# A nanobody at the helix and strand edge of an Lrp/AsnC domain

A surface that mixes charged side chains, hydrocarbon and exposed backbone poses a chemical problem: a binder must replace the water around the polar groups while fitting the nonpolar ones. Here that surface was a helix, a strand and nearby loops of an Lrp/AsnC ligand binding domain-containing protein from Nocardioides, and the binder was a nanobody. All structures and outcomes were predicted by computation, and none was measured.

Target sequence: MTAFLTLEIRQGAGHEAVAEHLATIPEVLEAHTITGAGDMWARVVARSNADLQRVIDQVLADPGIERSTTVIALAAQIDHRVLPLARTAAGLSQS

Starting nanobody: EVQLVESGGGLVQPGGSLRLSCAASGVTFDFLLVGWFRQAPGKGREFVATHTRVDGTDRTNYADSVKGRFTISRDNAGNSVYLQMNSLRAEDTAVYYCLFRPRYSGDSFEYYDYWGQGTQVTVSS

A model of the two together, with the target as the first chain:
């Protein structure tokens, strides 16, 4: 199962330090500094609801994080993919 | 309702010691992170020390400015957090706030830290 986290980073903490913390967690598949609401966004995976609780606790065990919002993915409509883009770049979408 | 009670602040000479306490009530006690932050006059709130418990593993973290001088501790039940402050300096003068962060429960998509009201620590000769 997949969840998306929006993190607010405490003033005076570093985005880099929080990112280093997140990088130690195998279930964190990607993280980005973002515009808009929040400071950092992360995509996490877990085996179950109970496992997700463990993963989120690991993410949030850093004092540089001031606040978090978690959104659970209910169904994948499009999974991460690169092939359609690679085809377009190679000209395969034509004849 | 979570209520946080801080104590142990006061006036002390440079080189002295203080022990701050913070107790949480109104919850079933199982916090992810407990800790201390401080705010000096004219500055923002600054990290001091934390104690985290993840998968039964305890870890402590300290700001560089207090390492070797301050020690955070937590009682066995995790209902209270303490800050032992030794070798105090004028730069440690601030309002000290305790912080509790709950575990993710799955019932809420937003998590907020709980903060105490603050206790004044003044280091002055």
């Amino acid at each position: 199962m997949t969840a998306f986290l929006t993190l607010e980073i405490r003033q005076g903490a570093g985005h880099e330090a929080v990112a280093e913390h997140l990088a130690t967690i195998p279930e964190v598949l990607e993280a980005h500094t973002i515009t808009g609401a929040g400071d950092m966004w992360a995509r996490v995976v877990a085996r179950s609801n109970a496992d997700l609780q463990r993963v989120i606790d690991q993410v949030l065990a850093d004092p540089g994080i001031e606040r978090s919002t978690t959104v659970i993915a209910l169904a994948a409509q499009i999974d991460h993919r690169v092939l359609p883009l690679a085809r377009t770049a190679a000209g395969l979408s034509q004849s | 309702e979570v209520q946080l009670v801080e104590s142990g602040g006061g006036l002390v000479q440079p080189g002295g010691s203080l022990r701050l306490s913070c107790a949480a009530s109104g919850v079933t006690f199982d916090f992810l992170l407990v800790g201390w932050f401080r705010q000096a006059p004219g500055k923002g709130r600054e990290f001091v020390a934390t104690h985290t418990r993840v998968d039964g593993t305890d870890r402590t973290n300290y700001a560089d400015s207090v390492k070797g001088r301050f020690t955070i501790s937590r009682d066995n039940a995790g209902n209270s957090v303490y800050l032992q402050m030794n070798s105090l300096r004028a730069e440690d003068t601030a309002v000290y706030y305790c912080l509790f962060r709950p575990r993710y429960s799955g019932d809420s998509f937003e998590y907020y830290d709980y903060w105490g009201q603050g206790t004044q620590v003044t280091v002055s000769s």

Residues are numbered sequentially along each chain, without an antibody numbering scheme. Each mutant was built on the baseline, the best design up to that point.

## CDR1 and the flanks of CDR3

With L32K, E110S and D113W together, predicted binding weakened sharply. The binder's Leu32 had rested against target Asp57, Leu60 and Ala61, its Glu110 had grazed the strand, and its Asp113 had formed a salt bridge with target Arg10. The mutant could not be placed reliably. Either the new charge at a nonpolar contact or the loss of the ion pair might have been responsible.

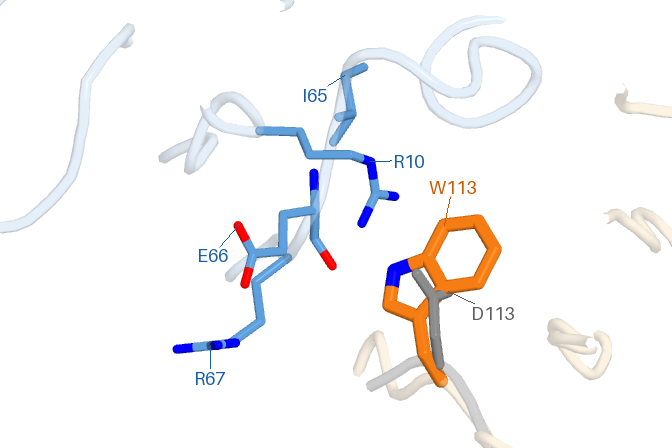
D113W laid onto the baseline's pose near target Arg10, Ile65, Glu66 and Arg67, with the old side chain gray, the new one orange and target residues blue. Here and below, any dashes link polar atoms that lie close in one sampled model; the discussion ignores those that don't recur across predictions.

E110N left the computed affinity about unchanged. Where glutamate had only brushed target Ser68 and Thr69, asparagine hydrogen-bonded to Thr69. The binder's Phe109 also settled against target Thr70, while its Ser105 lost a backbone hydrogen bond to target Gln53. An exposed hydrogen bond often gains little, because water offers a similar one.

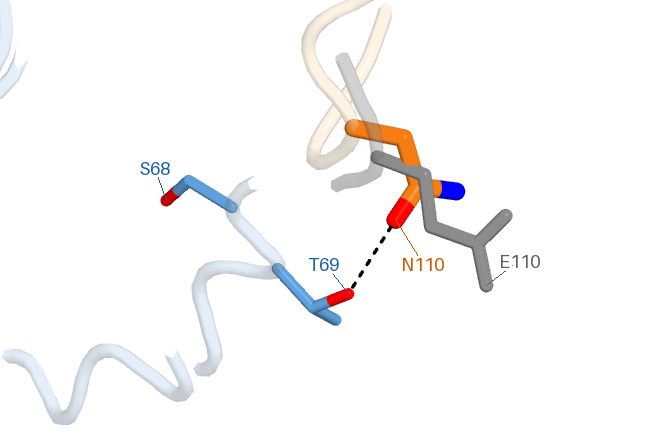
E110N beside target Ser68 and Thr69.

The mutant carrying R101H and E110F fell far below the baseline in predicted binding, and no dependable pose emerged. The binder's Arg101 had hydrogen-bonded to the backbone of target Leu60, Asp62 and Ile65, despite lying near the like-charged target Arg10. Histidine probably lacked the reach and donors to replace it, although the accompanying phenylalanine could not be cleared of blame.

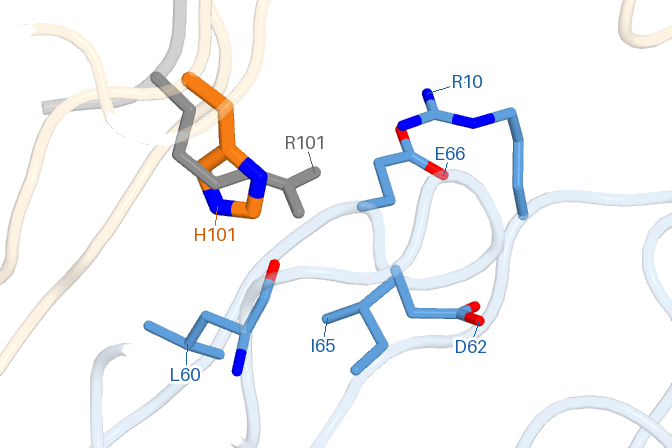
R101H with target Arg10, Leu60, Asp62, Ile65 and Glu66.

For L32D alone, the predicted change in binding was a large decrease, again without a credible pose. The swap put a carboxylate where leucine had covered target Leu60 and Ala61, next to the acidic target Asp57. Since the earlier lysine mutant had also fared badly, the cost of burying a charge seemed a likely explanation, perhaps compounded here by repulsion.

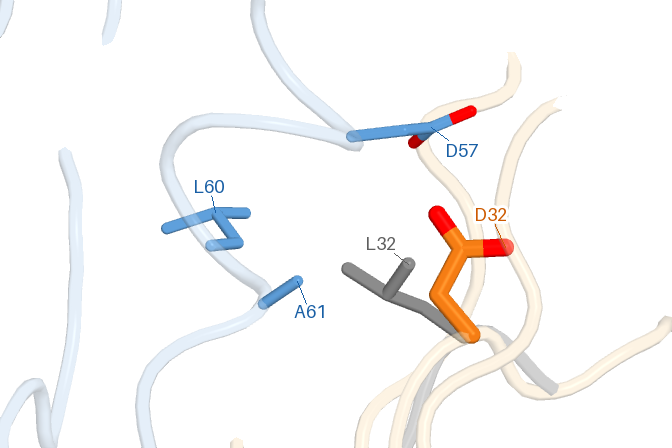
L32D among target Asp57, Leu60 and Ala61.

## Along the target helix

A mutant combining D55G and Y104F was expected to come out level with the baseline. Glycine gave up the contact that the binder's Asp55 in CDR2 had made with target Arg54. In CDR3, Phe104 stayed against target Gln53 and Ile56, kept the backbone hydrogen bond to Asp57 and added one to Gln53, but left Thr70. Neither the aspartate side chain nor the tyrosine hydroxyl appeared essential.

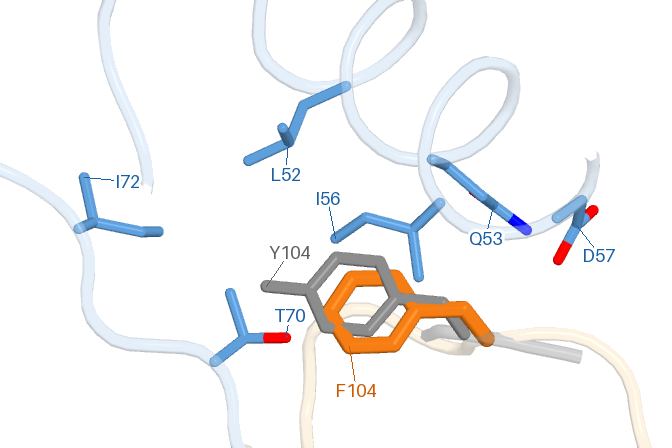
Y104F amid target Leu52, Gln53, Ile56, Asp57, Thr70 and Ile72.

When T52S was applied, modelled binding persisted much as before. Without threonine's methyl group, this CDR2 residue scarcely reached target Ala61, while the binder's Val54 gained contact with target Asp57. The methyl contact was apparently minor or readily offset.

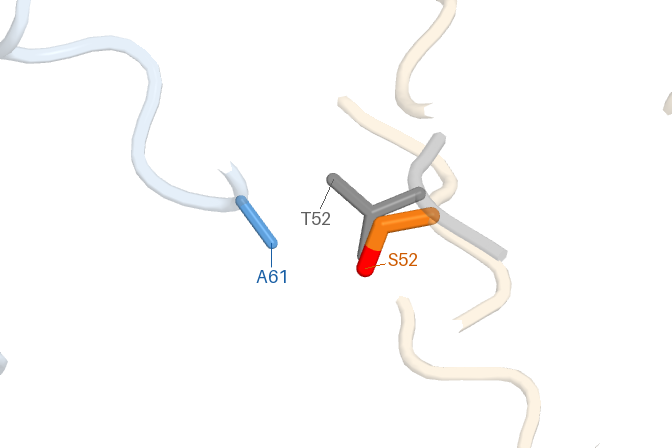
T52S next to target Ala61.

With R101G and S105H, predicted binding dropped steeply and the complex had no trustworthy arrangement. Glycine removed the side chain that had bonded to the target backbone at Leu60, Asp62 and Ile65. Histidine added bulk where the binder's Ser105 had made a backbone hydrogen bond to target Gln53. Suspicion again fell on the loss of Arg101, though neither swap was isolated.

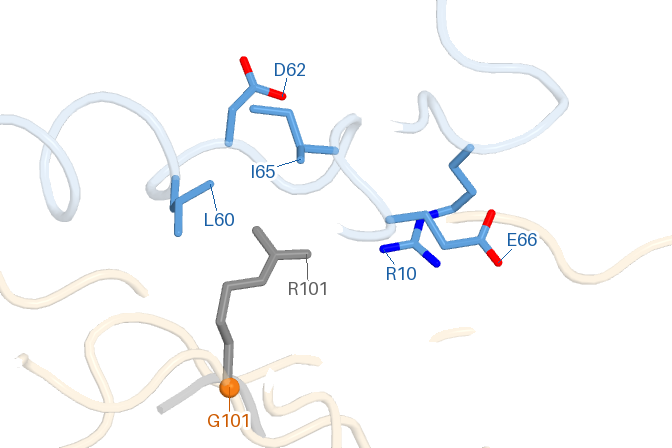
R101G laid onto the baseline's pose near target Arg10, Leu60, Asp62, Ile65 and Glu66.

Together, L33G and G106L lowered the computed affinity. The binder's Leu33 had lain against target Pro63, and glycine made no lasting contact. Leu106 reached target Leu52, whereas the original glycine had merely skimmed Gln53. Nearby, the binder's Tyr104 traded packing on target Gln53 for a backbone hydrogen bond, and Ser105 and Phe109 lost backbone bonds to target Gln53 and Thr70, respectively. Uncovering the proline and disturbing CDR3 were both plausible costs.

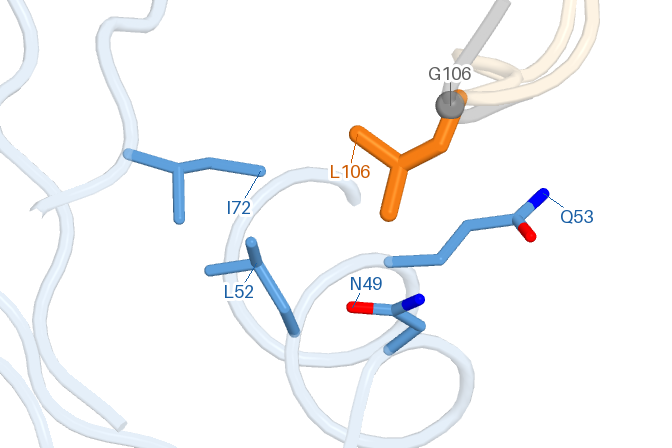
G106L with target Asn49, Leu52, Gln53 and Ile72.

## Around the target's arginines

The Y112W mutant matched the baseline in predicted binding. Tyrosine and tryptophan both lay against target Arg67. Aromatic faces suit an arginine side chain, and the larger ring found no additional partner.

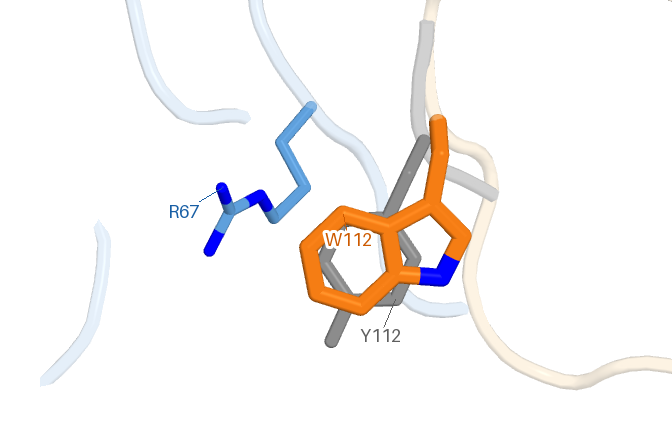
Y112W beside target Arg67.

For D55H, the calculation showed essentially no change in binding. Histidine leaned on target Arg54 as aspartate had. Like the earlier glycine, it suggested that a negative charge here contributed little, even beside an arginine.

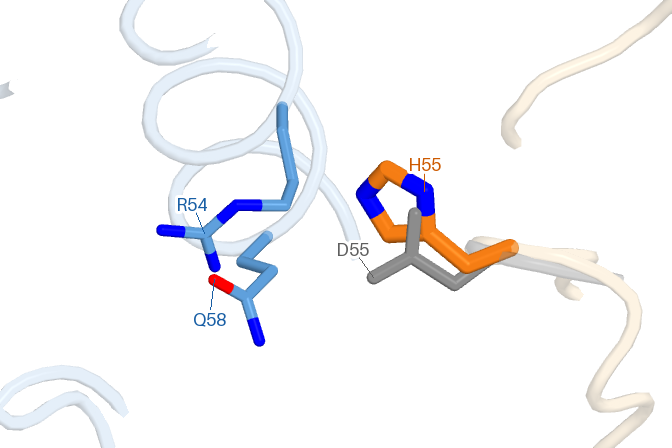
D55H near target Arg54 and Gln58.

A mutant bearing R101M, Y104F and D113G was expected to finish far behind the baseline. Its position on the target was uncertain. Methionine retained much of arginine's length but could not donate hydrogen bonds to the target backbone, and glycine could not pair with target Arg10. Because Y104F had been tolerated earlier, these polar losses were the likelier causes.

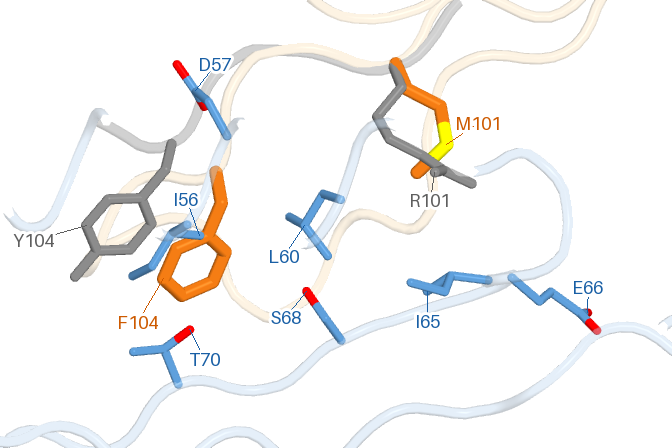
R101M and Y104F laid onto the baseline's pose near target Ile56, Asp57, Leu60, Ile65, Glu66, Ser68 and Thr70.

When T52I and D55Q were introduced, predicted binding held steady. Isoleucine preserved the contact with target Ala61, and glutamine stayed against target Arg54 while adding a hydrogen bond to Gln58. Both CDR2 positions seemed permissive, and the starting design remained the baseline.

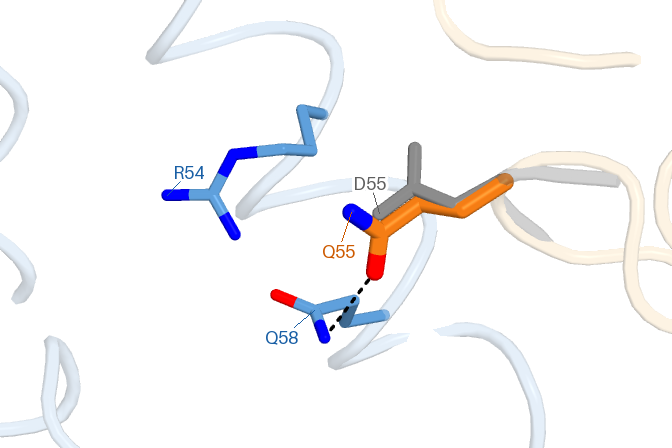
D55Q with target Arg54 and Gln58.

## CDR3 between helix and strand

With R103H and D113E, predicted binding improved. The binder's His103 remained against target Asp57, with a hydrogen bond replacing arginine's salt bridge, while Glu113 maintained the salt bridge to target Arg10. The longer acid may have met Arg10 more comfortably, or the compact histidine may have been easier to immobilize, but the contacts did not explain the gain. Both swaps entered the baseline.

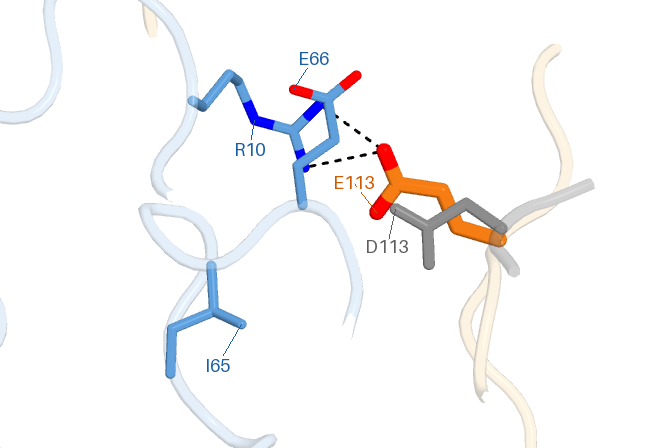
D113E near target Arg10, Ile65 and Glu66.

Adding Y104F, G106L and Y111F raised the computed affinity further. The binder's Phe104 extended its contacts from target Gln53 and Ile56 to Leu60 and Thr70, keeping its backbone bond to Asp57. Leu106 fitted against target Asn49, Leu52 and Gln53 and made a backbone hydrogen bond to Gln53. Phe111 spread from target Leu60 across Glu66, Arg67 and Ser68, giving up the backbone pairing with Ser68. The binder's Phe109 likewise lost its backbone bond to target Thr70 but gained contact with Ile72.

Broader nonpolar coverage apparently outweighed the lost bonds, though no single swap could be credited. The result also pointed to L33G as the likelier liability in the earlier mutant containing G106L. All three swaps were carried forward.

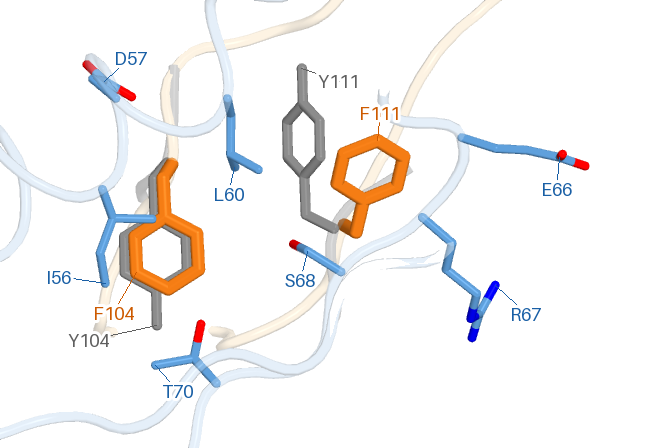
Y104F and Y111F with target Ile56, Asp57, Leu60, Glu66, Arg67, Ser68 and Thr70.

The mutant carrying F109L outperformed this new baseline in predicted binding. Phenylalanine had touched target Thr70 and Ile72, whereas leucine kept only Ile72. The shorter contact list did not account for the improvement, but a smaller aliphatic group may have fitted beside the isoleucine with less strain. The swap was kept.

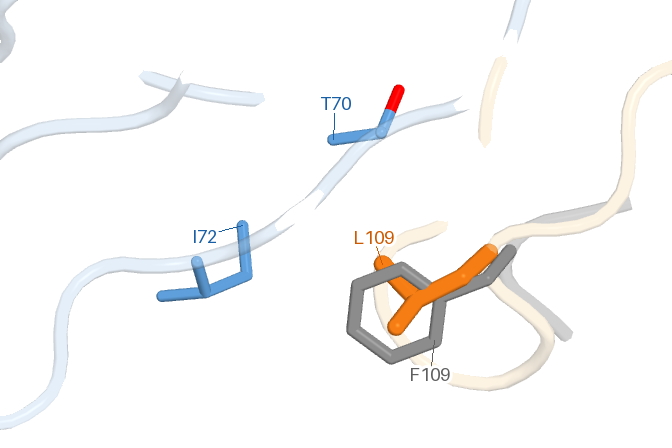
F109L beside target Thr70 and Ile72.

For T52I, R101S and F111Y together, the predicted change was a large decrease in binding. The binder's Ile52 still touched target Ala61, but Ser101 made no stable contact, forfeiting the bonds to the backbone of target Leu60, Asp62 and Ile65. Tyr111 recovered the backbone pairing with target Ser68 and lost contact with Glu66.

Elsewhere, the binder's Arg59 and Leu109 gained hydrogen bonds to the backbone of target Ala61 and Thr70, respectively. Its Leu33 withdrew from target Ala61 and Asp62, and its Glu113 came close to the like-charged target Glu66. Since Ile52 and Tyr111 had each been tolerated before, losing Arg101 was the most probable cause.

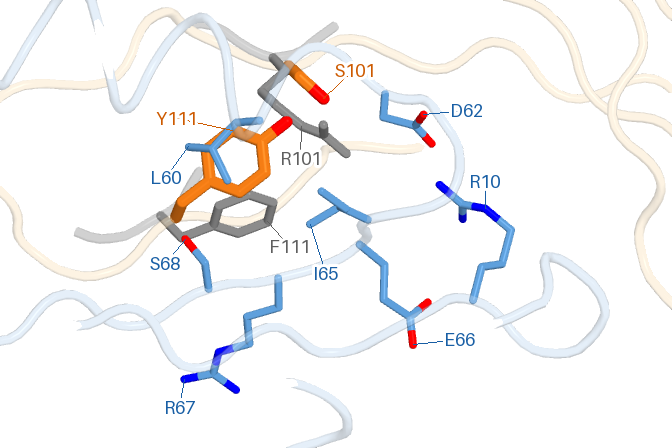
F111Y and R101S with target Arg10, Leu60, Asp62, Ile65, Glu66, Arg67 and Ser68.

## The interface as a whole

The best design carried R103H, Y104F, G106L, F109L, Y111F and D113E, all in CDR3. It was predicted to bind far better than the starting nanobody, with a confidently modelled interface.

Final nanobody: EVQLVESGGGLVQPGGSLRLSCAASGVTFDFLLVGWFRQAPGKGREFVATHTRVDGTDRTNYADSVKGRFTISRDNAGNSVYLQMNSLRAEDTAVYYCLFRPHFSLDSLEFYEYWGQGTQVTVSS

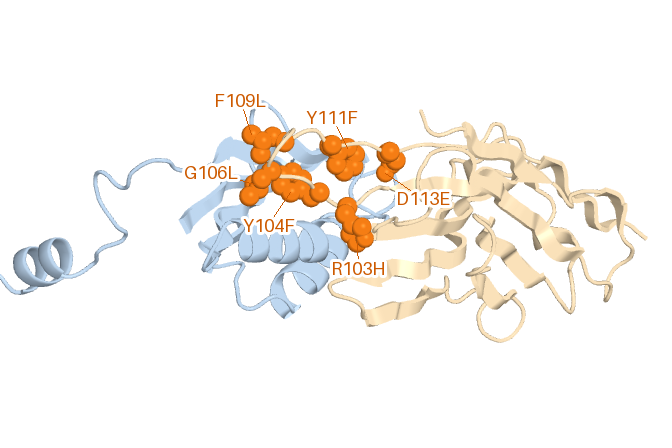
The final complex, with the target pale blue, the binder pale orange and side chains that differ from the start shown as orange spheres.

The predictions favored a polar anchor surrounded by nonpolar contact. The apparent anchor was the binder's Arg101, bonded to the target backbone at Leu60, Asp62 and Ile65. Every mutant lacking it fared much worse, although each carried other swaps. The best design also had an acid at binder position 113 facing target Arg10, and a hydrogen-bonding histidine at 103 facing target Asp57.

Around these, the models favored leucines at binder positions 32 and 33 over the target stretch from Leu60 to Pro63, with framework Phe37, Phe47 and Trp115 covering target Pro63 and Arg10. They preferred Phe104, Leu106 and Phe111 as a group along the helix and strand, and leucine over phenylalanine at 109 against target Ile72. Binder positions 52, 55, 110 and 112 tolerated some variation without predicted gain. The changes to avoid were a charge at 32, replacement of Arg101 and, less certainly, removal of Leu33 or the acid at 113.